# Reading a nanobody interface, mutation by mutation

Our target is a rhodanese-like domain-containing protein from Burkholderiales: MTRISAKEAQQLQAQGAVVVDTRTEKEFKAKRIRGAVLAAYMEKSLKDVAFNAAQDDFQAFDKVSLDKTKPVIFACNGAECWKSYKAAKVAAAKGFKSVYWLRGGLPEWDAGGLPTEGG

Our starting binder is a nanobody of 116 residues: QVQLQESGGGLVQAGGSLRLSCAASGNTSGIRHAGWYRQAPGKEREFVAGIFLDSGWYADSVKGRFTISRDNAKNTVYLQMNSLKPEDTAVYYCAALDSYTGIEYWGQGTQVTVSS

In silico complex, binder last:
């Protein structure tokens, strides 16, 4: 997986990438990246690069039913949120070919003046 | 300050092949993401193929026929177009994004015409 900027995420989205919001449904409804889909990452594992994905619940991602040959972007609430990192690792293990991590998440997107939805 | 120049367009018979090139010049160190778009007369510009570093993807209408690639030593992105159809007739544009500045650059376009 590759870390990307909000502007790169926007351009990838124009090319058919899907932004997956790994936050809670409440957060998603209040404000989100325009066009994002929700797949809440239920995190119980330690905040560690060697985290145990079996401790977490990311079944919501399977329900989104994305094309594994298209780019996919994972986002959360910023640099300290592990959900998007963990989601990206799980997606790569499931055979997604082009997995991107918007580490700055919604805060970076919003600070860049990029379009949001919700409210 | 990046300039993009497309080349390799032209007239080709249906079933034929062309290779488009998009050469980048200037300060290209931040260019990680590029793509090809096309616009036929009377239609909106549409996505054809994208590439981020070494990973490429395609619009459904060209998947299996077109291949995007890059040569970092030449700062050039290629679009190999095989099994061309009359509906591929369009002006083809190259675009690239500078990761550091967020500035998007576009070429002037190159015409591809596929005759039946």
């Amino acid at each position: 997986m590759t870390r990307i900027s909000a502007k790169e995420a926007q351009q990838l989205q124009a090319q058919g990438a899907v932004v997956v919001d790994t936050r809670t449904e409440k957060e998603f409804k209040a404000k989100r990246i325009r066009g994002a889909v929700l797949a809440a990452y239920m995190e119980k594992s330690l905040k560690d690069v060697a985290f145990n994905a079996a401790q977490d619940d990311f079944q919501a991602f399977d329900k989104v039913s994305l094309d594994k040959t298209k780019p996919v972007i994972f986002a959360c609430n910023g640099a300290e949120c592990w959900k998007s990192y963990k989601a990206a690792k799980v997606a790569a293990a499931k055979g997604f070919k082009s997995v991107y991590w918007l580490r700055g998440g919604l805060p970076e997107w919003d600070a860049g003046g990029l379009p949001t939805e919700g409210g | 300050q990046v300039q993009l120049q497309e080349s390799g367009g032209g007239l080709v018979q249906a079933g034929g092949s062309l290779r488009l090139s998009c050469a980048a010049s200037g300060n290209t160190s931040g260019i990680r993401h590029a793509g090809w778009y096309r616009q036929a007369p009377g239609k909106e510009r549409e996505f054809v193929a994208g590439i981020f570093l070494d990973s490429g993807w395609y619009a459904d209408s060209v998947k299996g026929r077109f291949t995007i690639s890059r040569d970092n030593a030449k700062n050039t992105v290629y679009l190999q177009m095989n099994s061309l159809k009359p509906e591929d007739t369009a002006v083809y544009y190259c675009a690239a994004l500078d990761s550091y500045t967020g500035i998007e650059y576009w070429g002037q376009g190159t015409q591809v015409t596929v005759s039946s």

Numbering runs sequentially along each chain, with no antibody scheme. Every structure and binding outcome here is a computed prediction, and none has been measured.

Let's look at the site. The target presents a helix carrying K7, E8, Q11, L12 and Q15, flanked by its N-terminal stretch, a loop around K70 and a strand bearing Y100. The nanobody's CDR1 and CDR3 meet the helix, its CDR2 lays F52 and W57 against L12, and its framework reaches Q15 and the K70 loop.

All mutations are in the binder. Each trial builds on the best design so far, which we call the reference, and is compared with it.

## Trial 1: F52L

With F52L, predicted binding stays about the same. The CDR2 phenylalanine rests against the target's I4, E8, L12 and Y100, while the smaller leucine reaches only L12 and Y100. An aromatic ring seems dispensable here, but with nothing gained we keep the starting design.

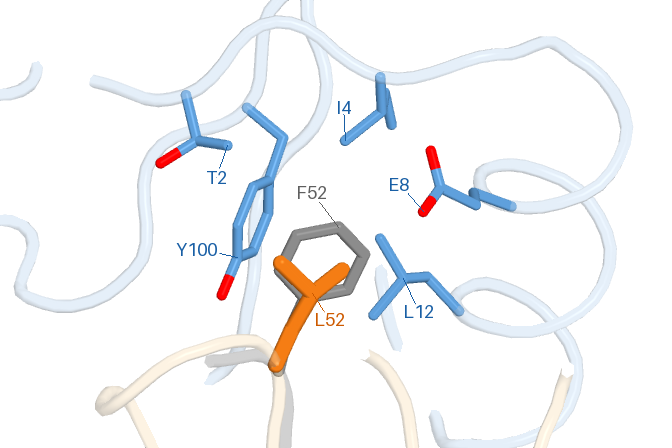
F52L beside the target's I4, E8, L12 and Y100, with the old side chain gray, the new one orange and target residues blue. Only one of the repeated predictions is pictured each time, with dashes for its possible hydrogen bonds; only those that persist from model to model count as bonds in the text.

## Trial 2: H33Y+G56T

H33Y+G56T is predicted to bind far more weakly. In CDR1, H33 hydrogen-bonds to the target's Q11 and Q15 and touches L12, whereas G56 in CDR2 has no lasting partner. Both mutations add bulk, but the variant cannot be placed reliably, so we can't tell which does the harm.

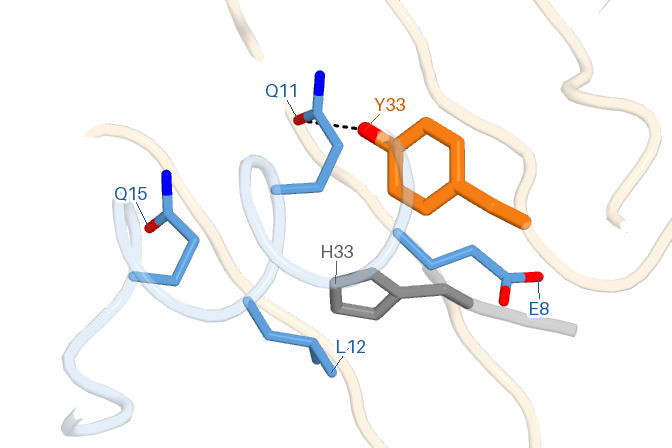
H33Y with the target's E8, Q11, L12 and Q15.

## Trial 3: S55T+S99P

For S55T+S99P, we get much weaker predicted binding. The binder's S55 only grazes the target, while its S99, in CDR3, hydrogen-bonds to the target's E8. Proline cannot donate that bond and constrains the loop. It is a plausible culprit, though with paired mutations and no dependable structure, that remains a guess.

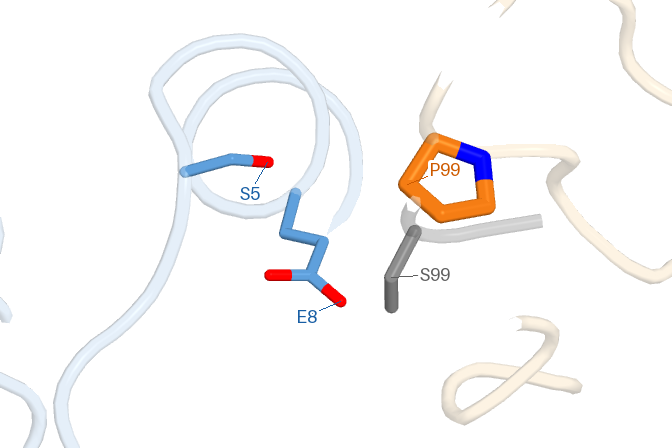
S99P near the target's S5 and E8.

## Trial 4: F52M+A95Q

F52M+A95Q is predicted to bind more tightly and becomes the reference. Methionine keeps the old ring's contacts with the target's E8 and Y100. At the base of CDR3, where alanine makes no consistent contact, glutamine reaches out to hydrogen-bond with the target's Q11. Pairing amides is an attractive explanation, but this trial alone can't divide the credit.

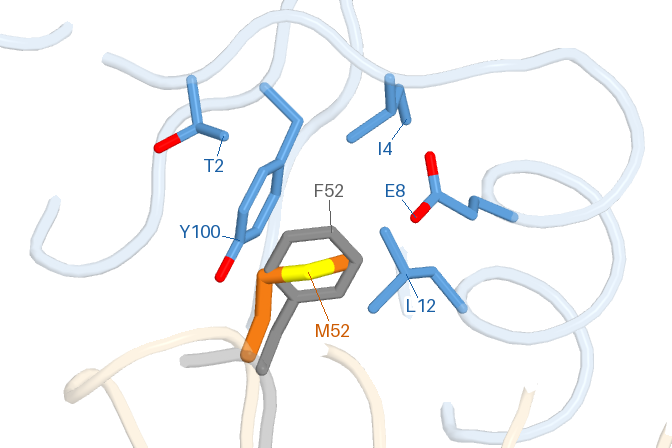
F52M among the target's I4, E8, L12 and Y100.

## Trial 5: L53K+S55F

L53K+S55F leaves predicted binding essentially unchanged. In CDR2, lysine turns a glancing contact with the target's T2 into a hydrogen bond. Phenylalanine gives up serine's hydrogen bond to the target's S98 and leans on K97 and S98 instead. These exchanges may cancel, and the reference stands.

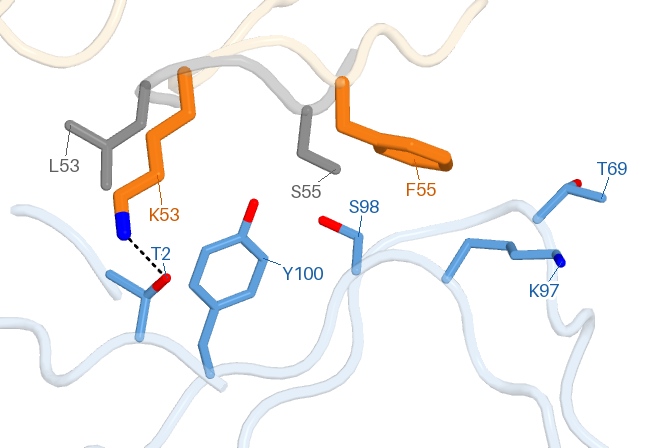
L53K+S55F near the target's T2, K97 and S98.

## Trial 6: L53M+S55Q

With L53M+S55Q, the model again expects similar binding. Methionine loses even the faint touch on the target's T2, and glutamine trades the S98 hydrogen bond for packing against the target's K97 and S98. Neither original contact looks essential, but we carry nothing forward.

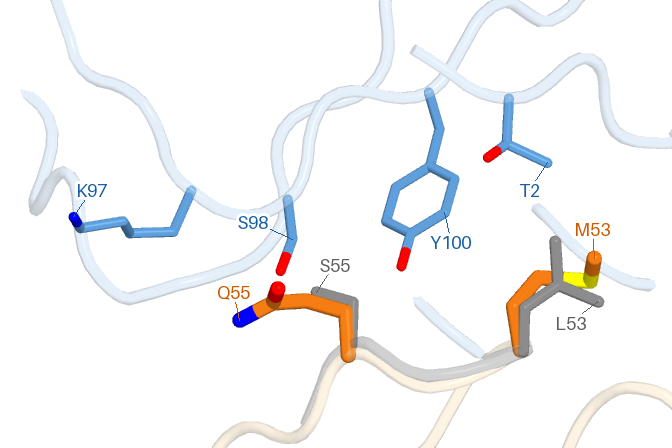
L53M+S55Q beside the target's T2, K97 and S98.

## Trial 7: M52L

M52L is predicted to bind about as tightly as the reference, so methionine stays. Leucine drops the contact with the target's E8 and keeps Y100. Notice that leucine has now matched both phenylalanine and methionine, which points to A95Q as the likelier source of the gain in trial 4.

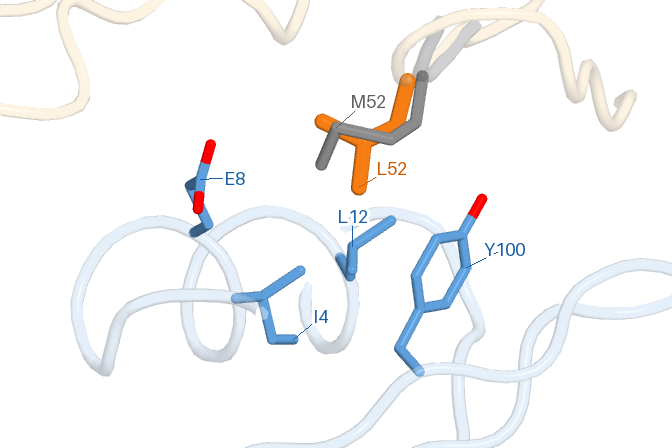
M52L with the target's I4, E8, L12 and Y100.

## Trial 8: Y58R+S99D

Y58R+S99D is predicted to bind more weakly. Position 58 loses its backbone hydrogen bond to the target's K70, and the arginine only brushes that lysine. Aspartate replaces serine's hydrogen bond to the target's E8 with one negative charge against another. Repulsion is a likely cost, though either mutation could contribute.

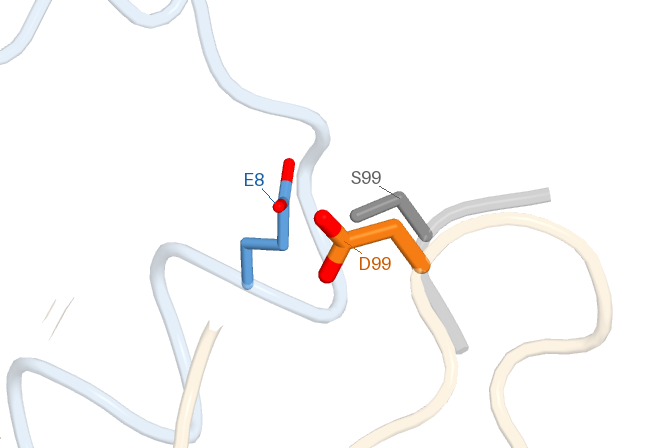
S99D next to the target's E8.

## Trial 9: R32W

R32W sharply weakens predicted binding. This CDR1 arginine forms a salt bridge with the target's E8 and a hydrogen bond to the backbone of its R3. Tryptophan has neither the charge nor the flexible reach, which may be why no convincing complex emerges.

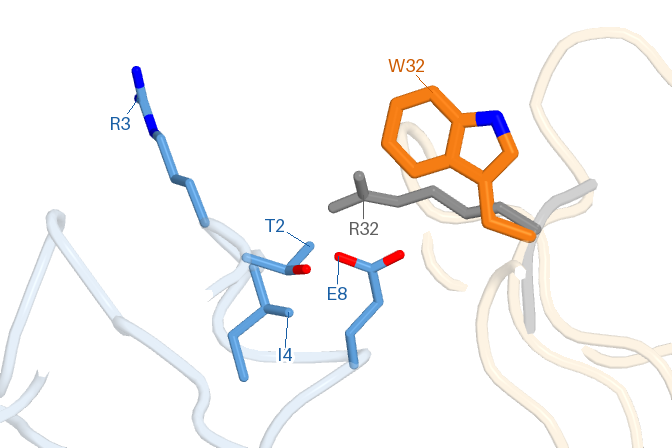
R32W, laid onto the earlier design's pose, near the target's R3 and E8.

## Trial 10: L97I+G102D

L97I+G102D is also predicted to bind far more weakly. The binder's L97 nestles against the target's E8 and Q11, and its G102 skims K7. Isoleucine branches closer to the backbone, and aspartate removes glycine's freedom, so either might disturb CDR3. The modelled arrangement is too uncertain to decide.

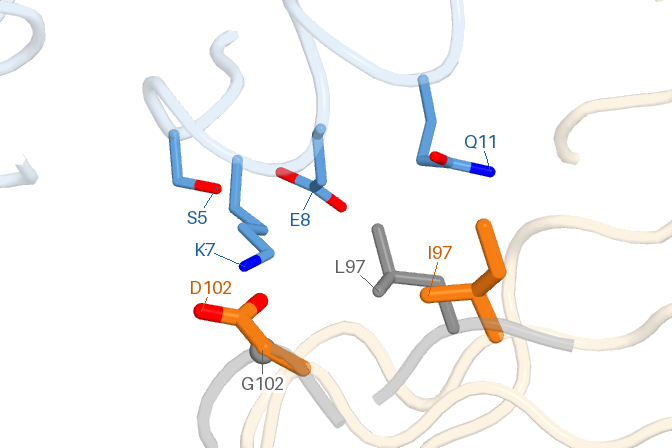
L97I+G102D by the target's K7, E8 and Q11.

## Trial 11: S99R

S99R tightens predicted binding, giving us a new reference. Where serine offers the target's E8 a hydrogen bond, arginine lies along it and forms a salt bridge. The binder's W57 also gains contact with the target's Y100. This mutation comes alone, so the credit is its own, and opposite charges are the likely reason.

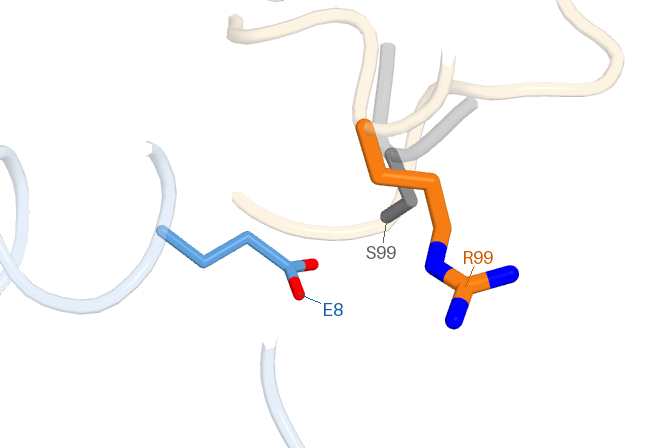
S99R alongside the target's E8.

## Trial 12: H33Y

On its own, H33Y is predicted to bind much more weakly. Tyrosine keeps histidine's hydrogen bond to the target's Q15 but loses the bond to Q11 and the contact with L12. The binder's M52 and W57 shed contacts too. The larger ring probably crowds the interface, which could also account for trial 2.

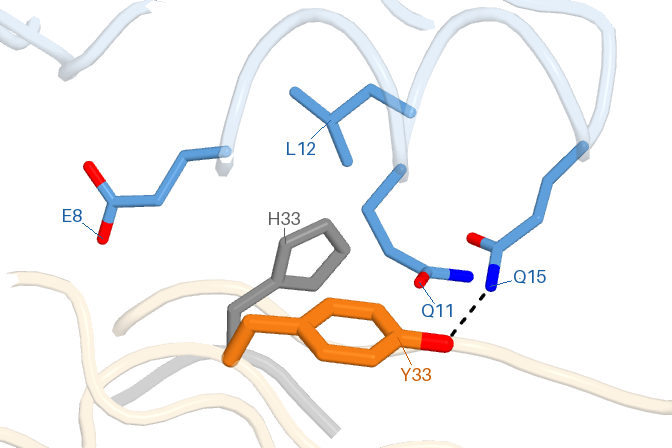
H33Y facing the target's Q11, L12 and Q15.

## Trial 13: G30N+H33L

G30N+H33L is predicted to bind more tightly, and we adopt both mutations. Leucine gives up histidine's hydrogen bonds and settles against the target's E8, Q11 and L12, while the backbone of the binder's R99 gains a hydrogen bond to the target's S5. A snug nonpolar fit may outweigh the lost bonds. Position 30 has no regular target contact before or after, but we can't exclude an effect on CDR1's shape.

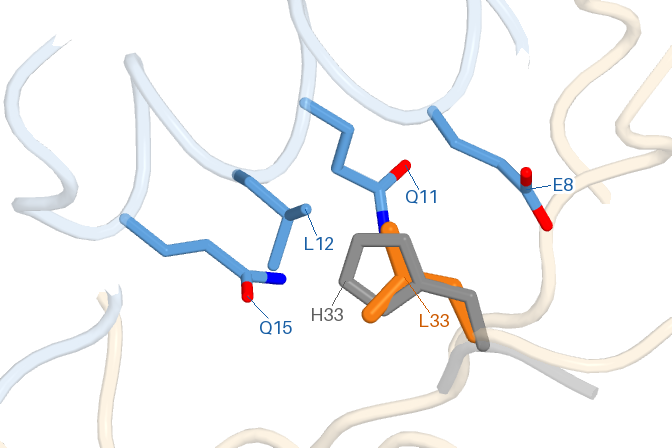
H33L against the target's E8, Q11, L12 and Q15.

## Trial 14: Q95E

With Q95E, predicted binding becomes far weaker, and the complex is no longer well defined. Glutamine hydrogen-bonds to the target's Q11. Glutamate has nearly the same shape, but it cannot donate a hydrogen bond, and its charge may be costly to bury.

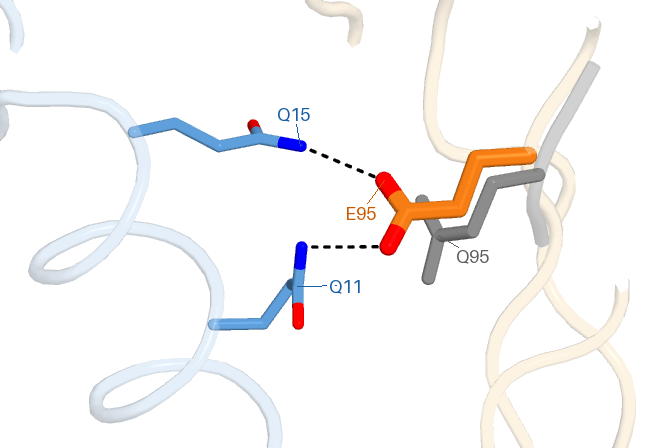
Q95E near the target's Q11 and Q15.

## Trial 15: S55D

S55D is predicted to bind far more weakly, with no trustworthy placement on the target. In this reference, the serine makes only passing contact with the target's K97, S98 and Y100, so lost contacts don't explain the drop. Larger neutral residues are tolerated here in trials 5 and 6, which hints that charge is the problem, despite the nearby lysine.

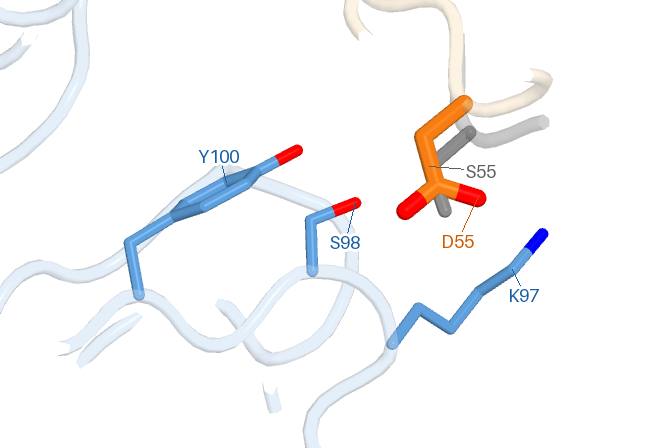
S55D beside the target's K97, S98 and Y100.

## Trial 16: R32S+R99N

For R32S+R99N, the prediction is much weaker binding. Serine still hydrogen-bonds to the target's E8 and asparagine still touches it, but the salt bridges are gone, along with the bonds to the target's R3 and S5. Neutral polar groups appear to be poor substitutes, although we can't separate the two losses.

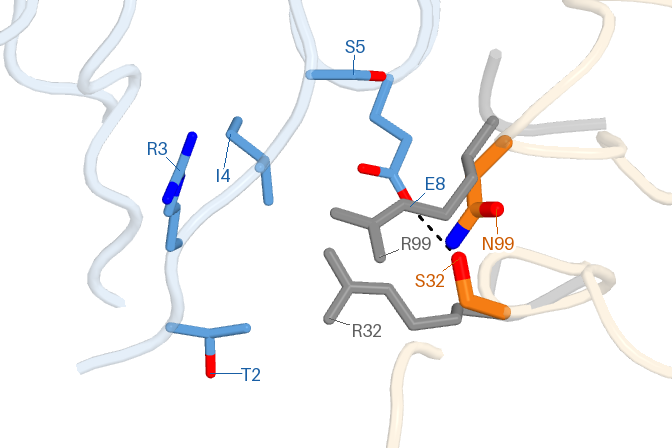
R32S+R99N with the target's R3, S5 and E8.

## Trial 17: W57I

W57I brings a large loss in predicted binding, and the binder's position becomes uncertain. The CDR2 tryptophan spans the target's L12, P71 and Y100 while hydrogen-bonding to Q15. Isoleucine is hydrophobic too, but it lacks a side-chain donor and is probably too small to cover that patch.

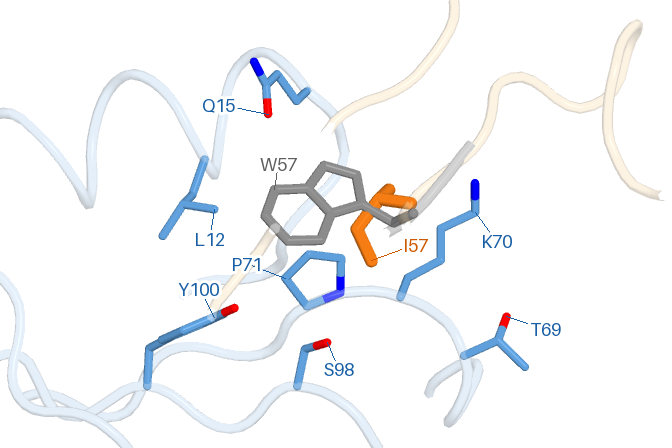
W57I, laid onto the earlier design's pose, near the target's L12, Q15, P71 and Y100.

## Trial 18: L33V+M52R

L33V+M52R is predicted to bind more weakly. Valine keeps the target's Q11 and L12 but falls short of E8. Arginine keeps Y100 but leaves I4 and E8 for the target's T2. New hydrogen bonds to Q11 and T2 apparently don't repay the lost packing and the lost bonds to K70 and S5. Either mutation may be responsible.

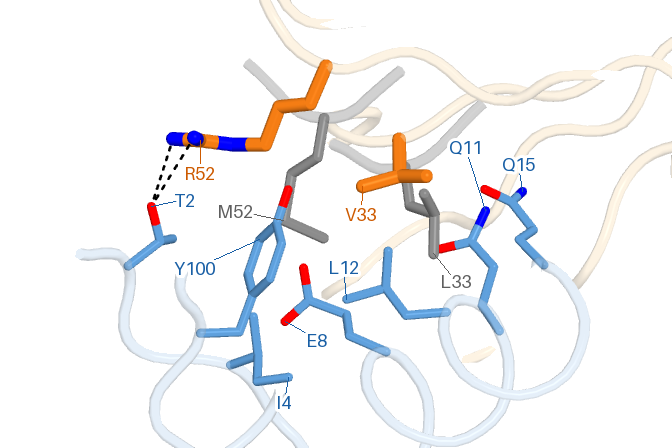
L33V+M52R among the target's T2, I4, E8, Q11, L12 and Y100.

## Trial 19: T101K

T101K makes little difference to predicted binding, so we keep threonine. Both side chains make only marginal contact with the target's K7, suggesting that this CDR3 position sits too far out for the added charge to matter.

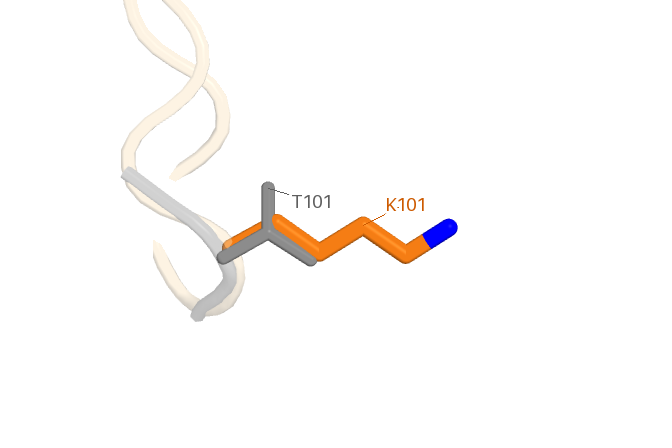
T101K, with no target residue close enough to be drawn.

## What this target wants

The best design carries G30N+H33L+F52M+A95Q+S99R. Its modelled interface is confident, and it is predicted to bind far more tightly than the starting nanobody.

Here is its sequence: QVQLQESGGGLVQAGGSLRLSCAASGNTSNIRLAGWYRQAPGKEREFVAGIMLDSGWYADSVKGRFTISRDNAKNTVYLQMNSLKPEDTAVYYCQALDRYTGIEYWGQGTQVTVSS

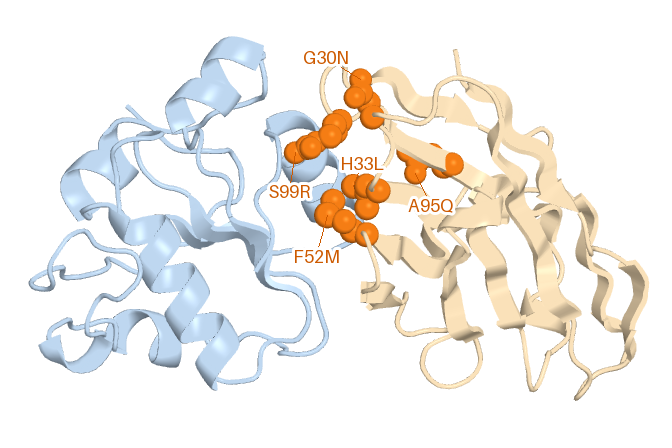
The whole final complex, with the target pale blue, the binder pale orange and the side chains that differ from the start as orange spheres.

So what do the predictions favor? Around the target's E8, they favor arginines at binder positions 32 and 99. Facing Q11, they favor a neutral amide at 95. Over the hydrophobic patch around L12 and Y100, they favor leucine at 33, tryptophan at 57, and a nonpolar residue such as methionine or leucine at 52.

The binder's L97 on the helix, Y37 and F47 at the target's Q15, and Y58, D60 and K63 at the K70 loop complete the interface, though none is tested alone. Binder positions 53 and 101 appear more forgiving.

The predictions argue against tyrosine at 33 and acidic residues at 55 or 95, and, less directly, against aspartate or proline at 99. They also warn against giving up the arginines that flank the target's E8, or the tryptophan that covers its hydrophobic patch.